On this bacterial CYTH domain-containing protein, the binder covers a patch of beta strands and a neighboring helix, where hydrophobic side chains lie among charged ones. All structures and effects on binding here are computed, and none has been tested experimentally.

The target: MAFNDDTMVEIERRFLISGRPLSLSDHPYVEISQGYLAVESNGGHVRLRRAADELTLTAKRGSGLVRAEYEVRLGLAEFRALWPATEGRRVEKSRYRIGWQGTTIELDIYRGSLTGLLTAEVEFDSVAAADAFVPPAWFGSEITVEPAYRNHSLAACGTVPKR

The starting design, an 85-residue helical minibinder: DDDDEEDLKEANKLIDKLVEEDDEALYEELKKILKKVLSKLGGKDYESVARVSAVYMMYLGGIPDKEERKKRGEEFKEALKRLLR

This is the structural model for those sequences.
């Protein structure tokens, strides 16, 4: 029974990594393959993701109340059956988790047609904590609200947005 | 299947309405449509199963009550398993 299946709201800031990254040879990472089954004009989307041995199907809805995220874990048979439907709308990346001043930075190194893109994500327990966060000097431009850098947009476009 | 395409279009319209308002009657109508479509797609056309699954996941993500969302998510996962066997 996989009941780590429900996330209501995320408070998250995202950044490009434009400087030289820290040495990552000693940091654990997770390979992530994800693809999109639906992307709606209203901002909603549905994605499949493999992260190590975790297989999930996630829906996000954007509307006037709150952006909701709903996620269920899948078995391998279900994932394999649905995965072909994501052809042409996929992202491949390696995710590192780096401790920084009491927070965890998720550093993504993209592969394939998105090679050259590196991003950092930081999640917060509150808006106040997000507002107070001072990025490390090696973070680049903040992309939290830039639509072209959303993963579903990257998947559909298949190229790194130009700055 | 033309009936399935029309049912999916109606489901998407109901989802749009539910984004604006938590209305139990709209939720029940949407559930009936998706249950109908899901029951007809069993196992033969994985592209159609993927399309139905995407619409149903959008419905689930719109359910405001966390415990109801989890319950209906489990029903969906079991239905998906039956369809893919």

The binder's third helix lays Met57 across the target's Val46, Leu57, Thr58, Ala59, Tyr70 and Val72, while its fourth helix reaches Glu78 and Ala81 on the target's helix. Each variant is built on the best design so far and compared with it.

Asp16Glu/Met57Ser/Gly73Phe/Glu74Leu leaves predicted affinity about the same. Serine loses the methionine's contacts, and Leu74 removes a negative charge near the target's Asp5, but none of the new residues steadily touches the target. The binder also sits differently, so this says little about what the original pose needs. The starting design stays.

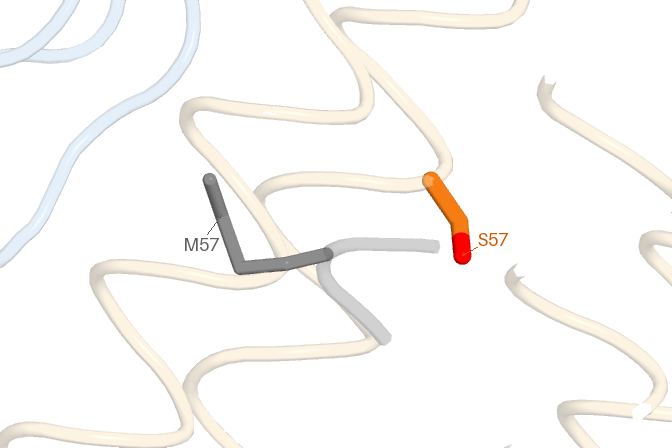
Met57Ser, with the old binder laid onto the new pose; old side chains are gray, new ones orange, and target residues, when close enough to draw, blue. Each close-up shows one of several predicted models, with close polar atoms joined by dashes; some don't hold up in repeat predictions, and the text doesn't count them.

With Met57Tyr/Pro64Met, predicted affinity falls sharply, and the binder can no longer be placed reliably. Its Pro64 is a loop residue without lasting target contacts, so the likelier cause is a rigid, bulky tyrosine where flexible methionine fits the strands.

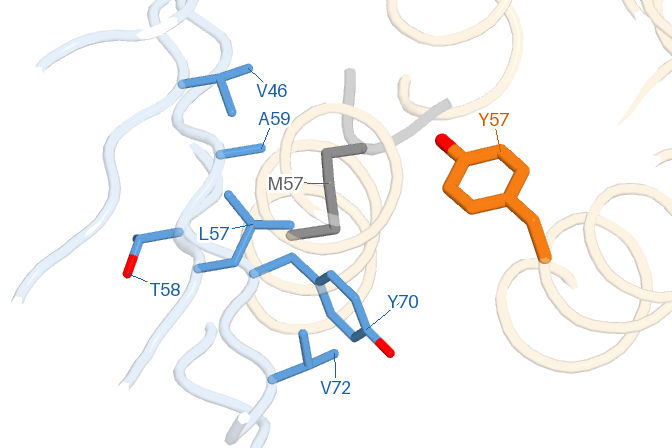
Met57Tyr, overlaid on the earlier pose, with target Val46, Leu57, Tyr70 and Val72.

Glu47Met comes out level in the prediction. On the third helix, methionine rests against the target's Ala85, which glutamate only grazes. The extra hydrophobic contact seems to add little and is not kept.

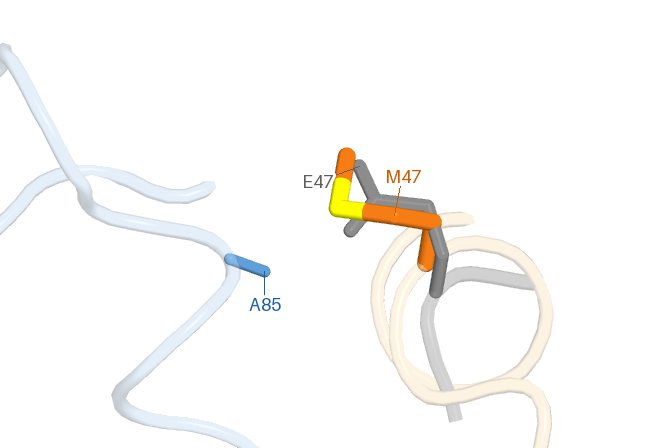
Glu47Met beside the target's Ala85.

Val19Ile/Glu29Lys/Gly61Thr/Arg72Ala is computed to be favorable and becomes the best design so far. Where the third helix's glycine only brushes the target, threonine meets target Ala59, Arg61, Glu69 and Tyr70 and hydrogen-bonds with Arg61, including through the backbone. The larger Ile19, on the binder's first helix, also leans on that arginine, while positions 29 and 72 stay off the interface. The new contacts are plausible contributors, but this variant cannot separate the mutations.

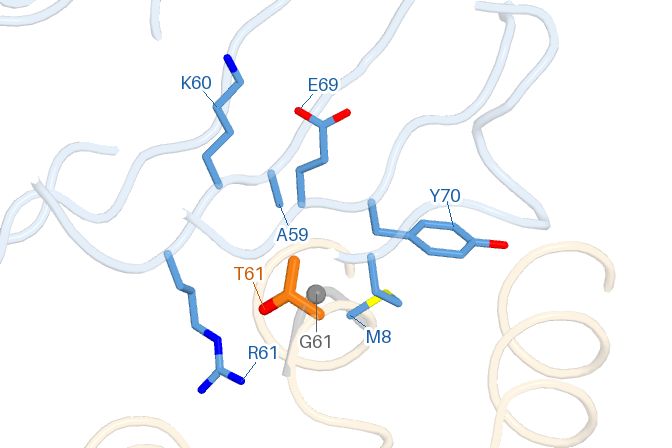
Gly61Thr among target residues including Ala59, Arg61, Glu69 and Tyr70.

Glu10Leu/Gly42Asn comes out ahead in the prediction, and both mutations are carried forward. Neither site, one in the first helix and one in a loop, holds a target contact before or after. Elsewhere, binder Val49 now meets target Leu82, which may reflect a subtle change in how the helices sit.

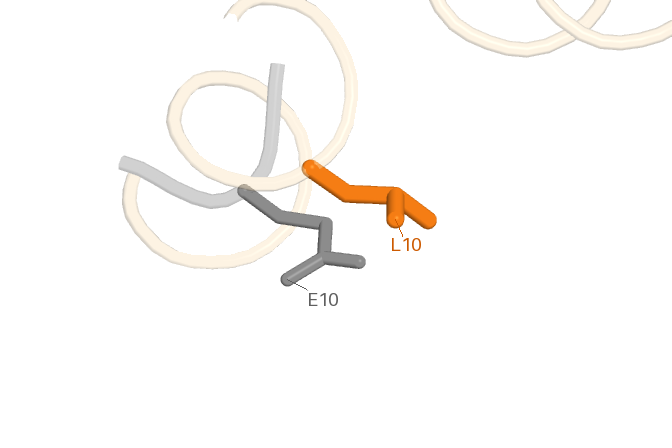
Glu10Leu, with no target residue close enough to draw.

Predicted affinity falls steeply with Leu60Ala/Ile63Ser/Arg69Trp/Glu74Asp, and no dependable pose emerges. Beforehand, binder Leu60 and Arg69 both lie against target Tyr70, and binder Arg69 and Ile63 are near target Met8. Shrinking two hydrophobic side chains while adding a bulky tryptophan may disrupt that corner.

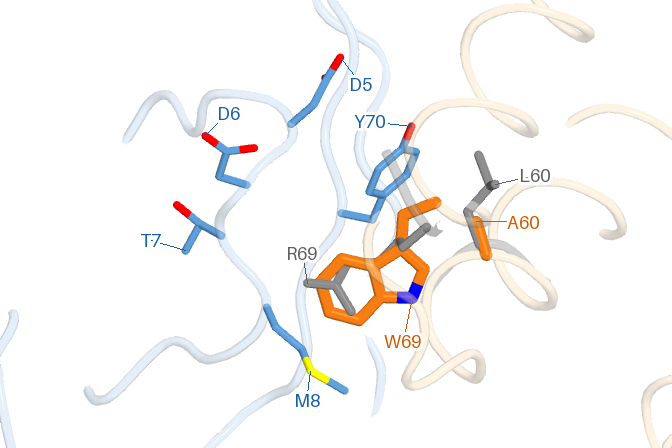
Arg69Trp and Leu60Ala with target Asp5, Asp6, Thr7, Met8 and Tyr70.

Ala54Val/Arg69Pro is computed to be strongly unfavorable, leaving the binder's placement uncertain. Branched valine may crowd target Val46, where alanine fits. Proline gives up the arginine's reach toward target Met8 and Tyr70 and could distort the fourth helix. Either mutation might be responsible.

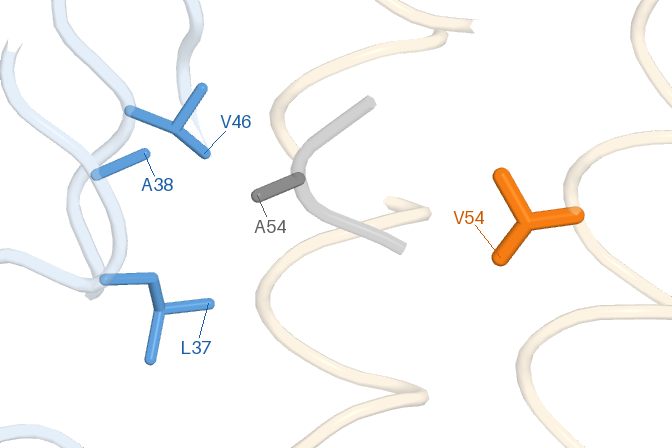
Ala54Val, overlaid on the earlier pose, with target Leu37, Ala38 and Val46.

Glu24Pro makes no real difference to the prediction and is set aside. This second-helix position stays clear of the target in both forms. A salt bridge appears between binder Arg69 and target Asp6, without evident benefit.

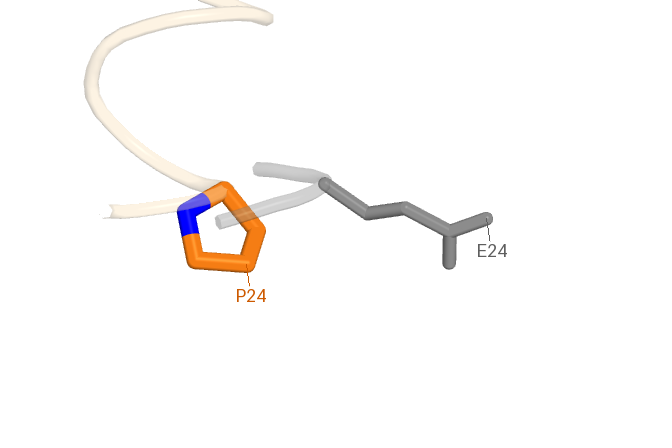
Glu24Pro, with no target residue nearby.

Met57Phe/Met58Tyr comes out far behind in the prediction. Phenylalanine keeps most of Met57's partners but trades target Val46 for Glu71, while tyrosine retains target Val46 and Arg61 and adds Glu40 and Gly44. Binder Ala54 gains target Leu37, and binder Val49 leaves target Leu82. Contacts remain plentiful and do not readily explain the drop; the rings may simply fit less well than flexible methionines.

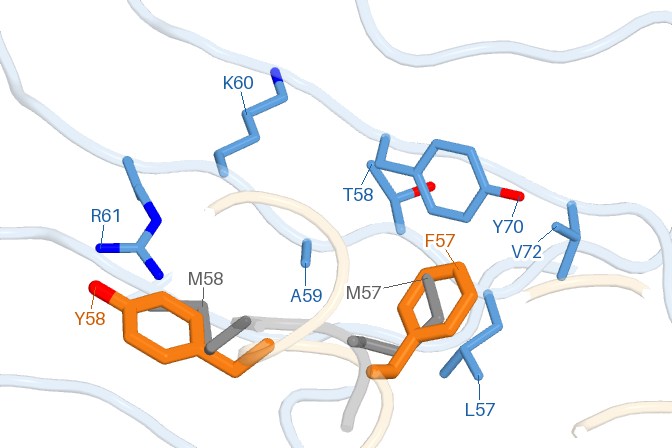
Met57Phe and Met58Tyr with target residues including Leu57, Arg61, Tyr70 and Val72.

With Leu84Ala, predicted affinity holds steady, and leucine stays. Near the end of the fourth helix, alanine touches target Ala77 and Glu78 instead of Glu78 and Ala81. Binder Tyr46 and Val49 lose their hold on the target's helix, while binder Arg69 pairs with target Asp6. This edge appears forgiving.

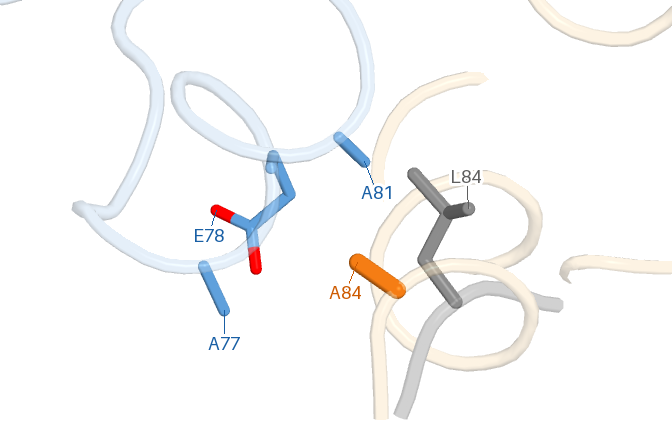
Leu84Ala beside target Ala77, Glu78 and Ala81.

Ile19Leu/Met57Gln is computed to be unfavorable. Leucine loses touch with target Arg61, glutamine keeps none of the methionine's contacts, and the binder shifts, shedding further contacts with target Tyr70, Val72 and Leu82. Glutamine is about as long as methionine, but its polar amide probably suits the hydrophobic patch poorly.

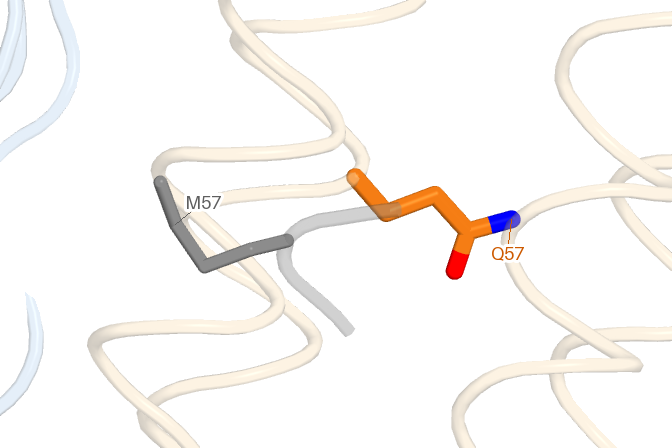
Met57Gln, with the old binder laid onto the new pose and no target residue in range.

Lys77Asn ties with the best design so far in the prediction and is not adopted. The shorter side chain on the fourth helix leaves target Val72 and only skims Arg73, suggesting that the lysine's contact is dispensable.

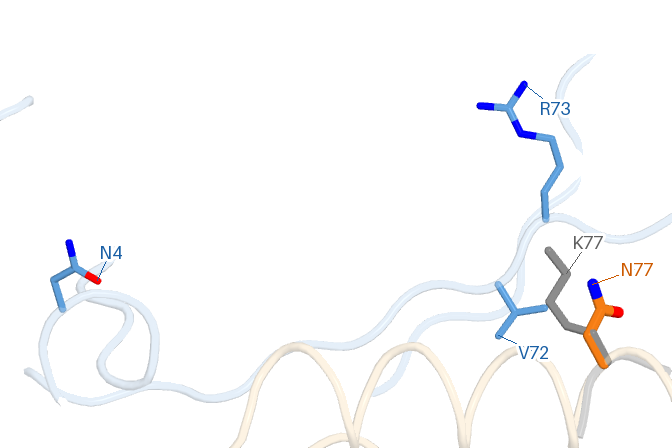
Lys77Asn with target Asn4, Val72 and Arg73.

Met57Glu/Leu80Tyr brings a large fall in predicted affinity, with no trustworthy pose. Burying a charge against the hydrophobic strands would probably be costly, though tyrosine may also fit badly where the fourth helix's Leu80 meets target Glu78.

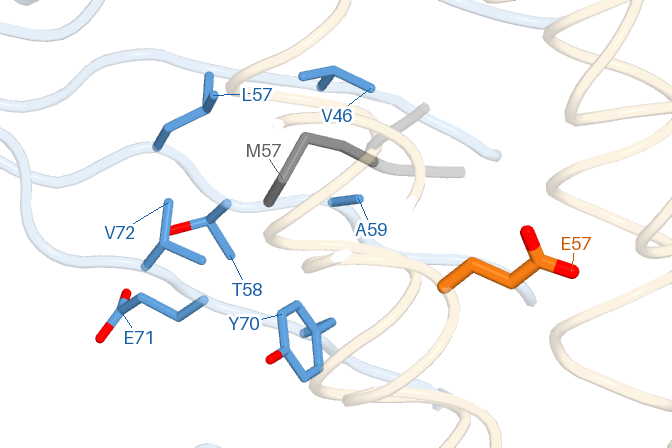
Met57Glu, overlaid on the earlier pose, with target Val46, Leu57, Tyr70 and Val72.

Predicted affinity rises with Leu26Ala, which joins the best design so far. Neither side chain at this second-helix site steadily contacts the target, and binder Thr61 actually loses its contact with target Tyr70. The contacts do not explain the gain.

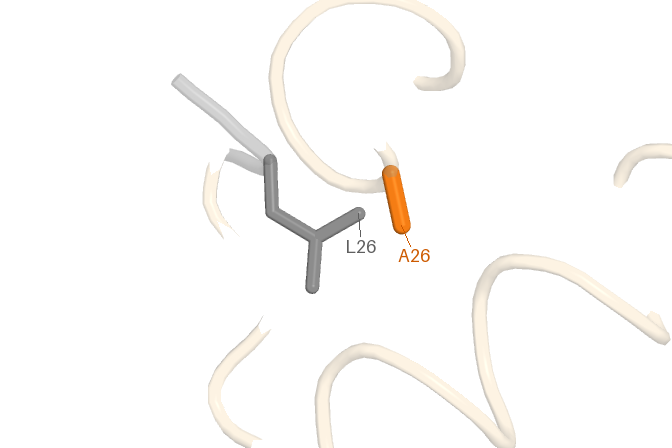
Leu26Ala, with no target residue close enough to show.

Met57Ile/Arg69Leu/Gly73Asp/Leu84Gln lands far behind in the prediction, and its pose is unresolved. Branched isoleucine may not span the strands as methionine does, and aspartate puts a charge where glycine sits close to target Tyr70. The other mutations alter binder residues touching target Asp6, Tyr70, Glu78 and Ala81, so no single cause can be assigned.

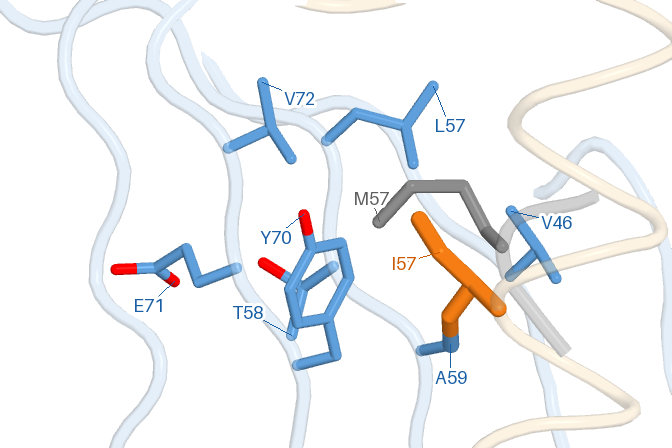
Met57Ile with target residues including Val46, Leu57, Tyr70 and Val72.

Arg69Asn is computed to be roughly neutral, so arginine remains. Asparagine preserves the contacts with target Asp6 and Tyr70 and hydrogen-bonds to target Thr7, which also gains a backbone hydrogen bond with binder Leu60. Such bonds may do little more than replace bonds to water.

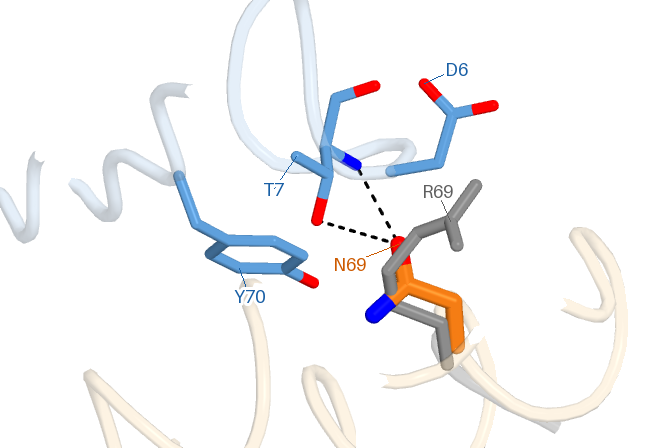
Arg69Asn beside target Asp6, Thr7 and Tyr70.

Thr61Gly, a return to the starting residue, leaves predicted affinity essentially unchanged. Glycine loses the hydrogen bonds to target Arg61 and only brushes Phe3, Asn4, Met8 and Tyr70, while binder Met57 slips off target Ala59. Threonine is retained, but it appears unnecessary in this background, which cautions against crediting it with the earlier gain.

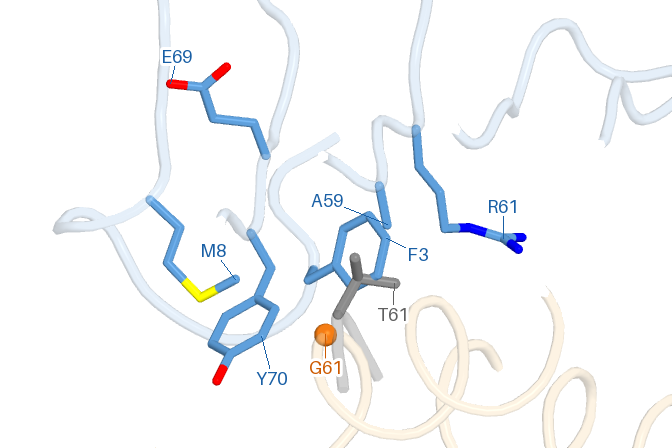
Thr61Gly with target residues including Met8, Ala59, Arg61 and Tyr70.

The best design overall carries Glu10Leu/Val19Ile/Leu26Ala/Glu29Lys/Gly42Asn/Gly61Thr/Arg72Ala. It comes out far ahead of the start in the prediction, with a confidently modeled interface.

Its sequence: DDDDEEDLKLANKLIDKLIEEDDEAAYEKLKKILKKVLSKLNGKDYESVARVSAVYMMYLTGIPDKEERKKAGEEFKEALKRLLR

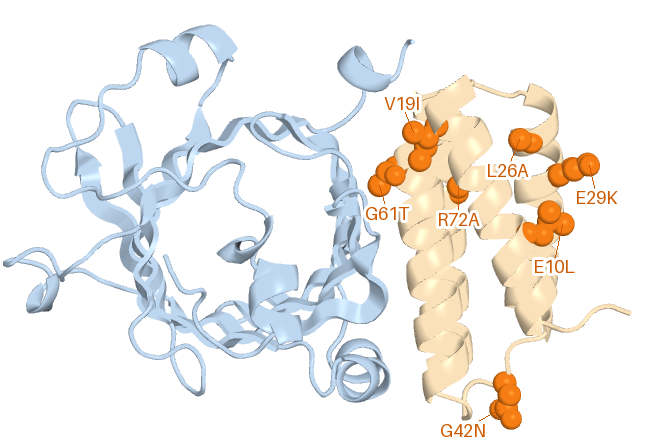
The final complex, with the target pale blue, the binder pale orange, and side chains that differ from the start as orange spheres.

The predictions favor a binder that covers this target's strands with well-fitting hydrophobic side chains. Flexible Met57 is at the center, flanked by small Ala54 and flexible Met58 on target Val46, Leu60 on target Tyr70, and Phe76 on target Leu57. Binder Ile19 and Thr61 meet target Arg61, while binder Tyr46, Val49, Leu80 and Leu84 cover the target's helix. Binder positions 47, 61, 69, 77 and 84 each tolerate the substitution tested alone, and extra contacts need not raise predicted affinity. Sites away from the interface deserve attention, since mutations there bring computed gains.

The predictions argue against aromatic, branched, charged or polar replacements for Met57, with the caveat that each comes with other mutations, and the serine variant breaks even in a different pose. They also disfavor combinations that trim Leu60 while enlarging Arg69, or enlarge Ala54 while putting proline in the fourth helix.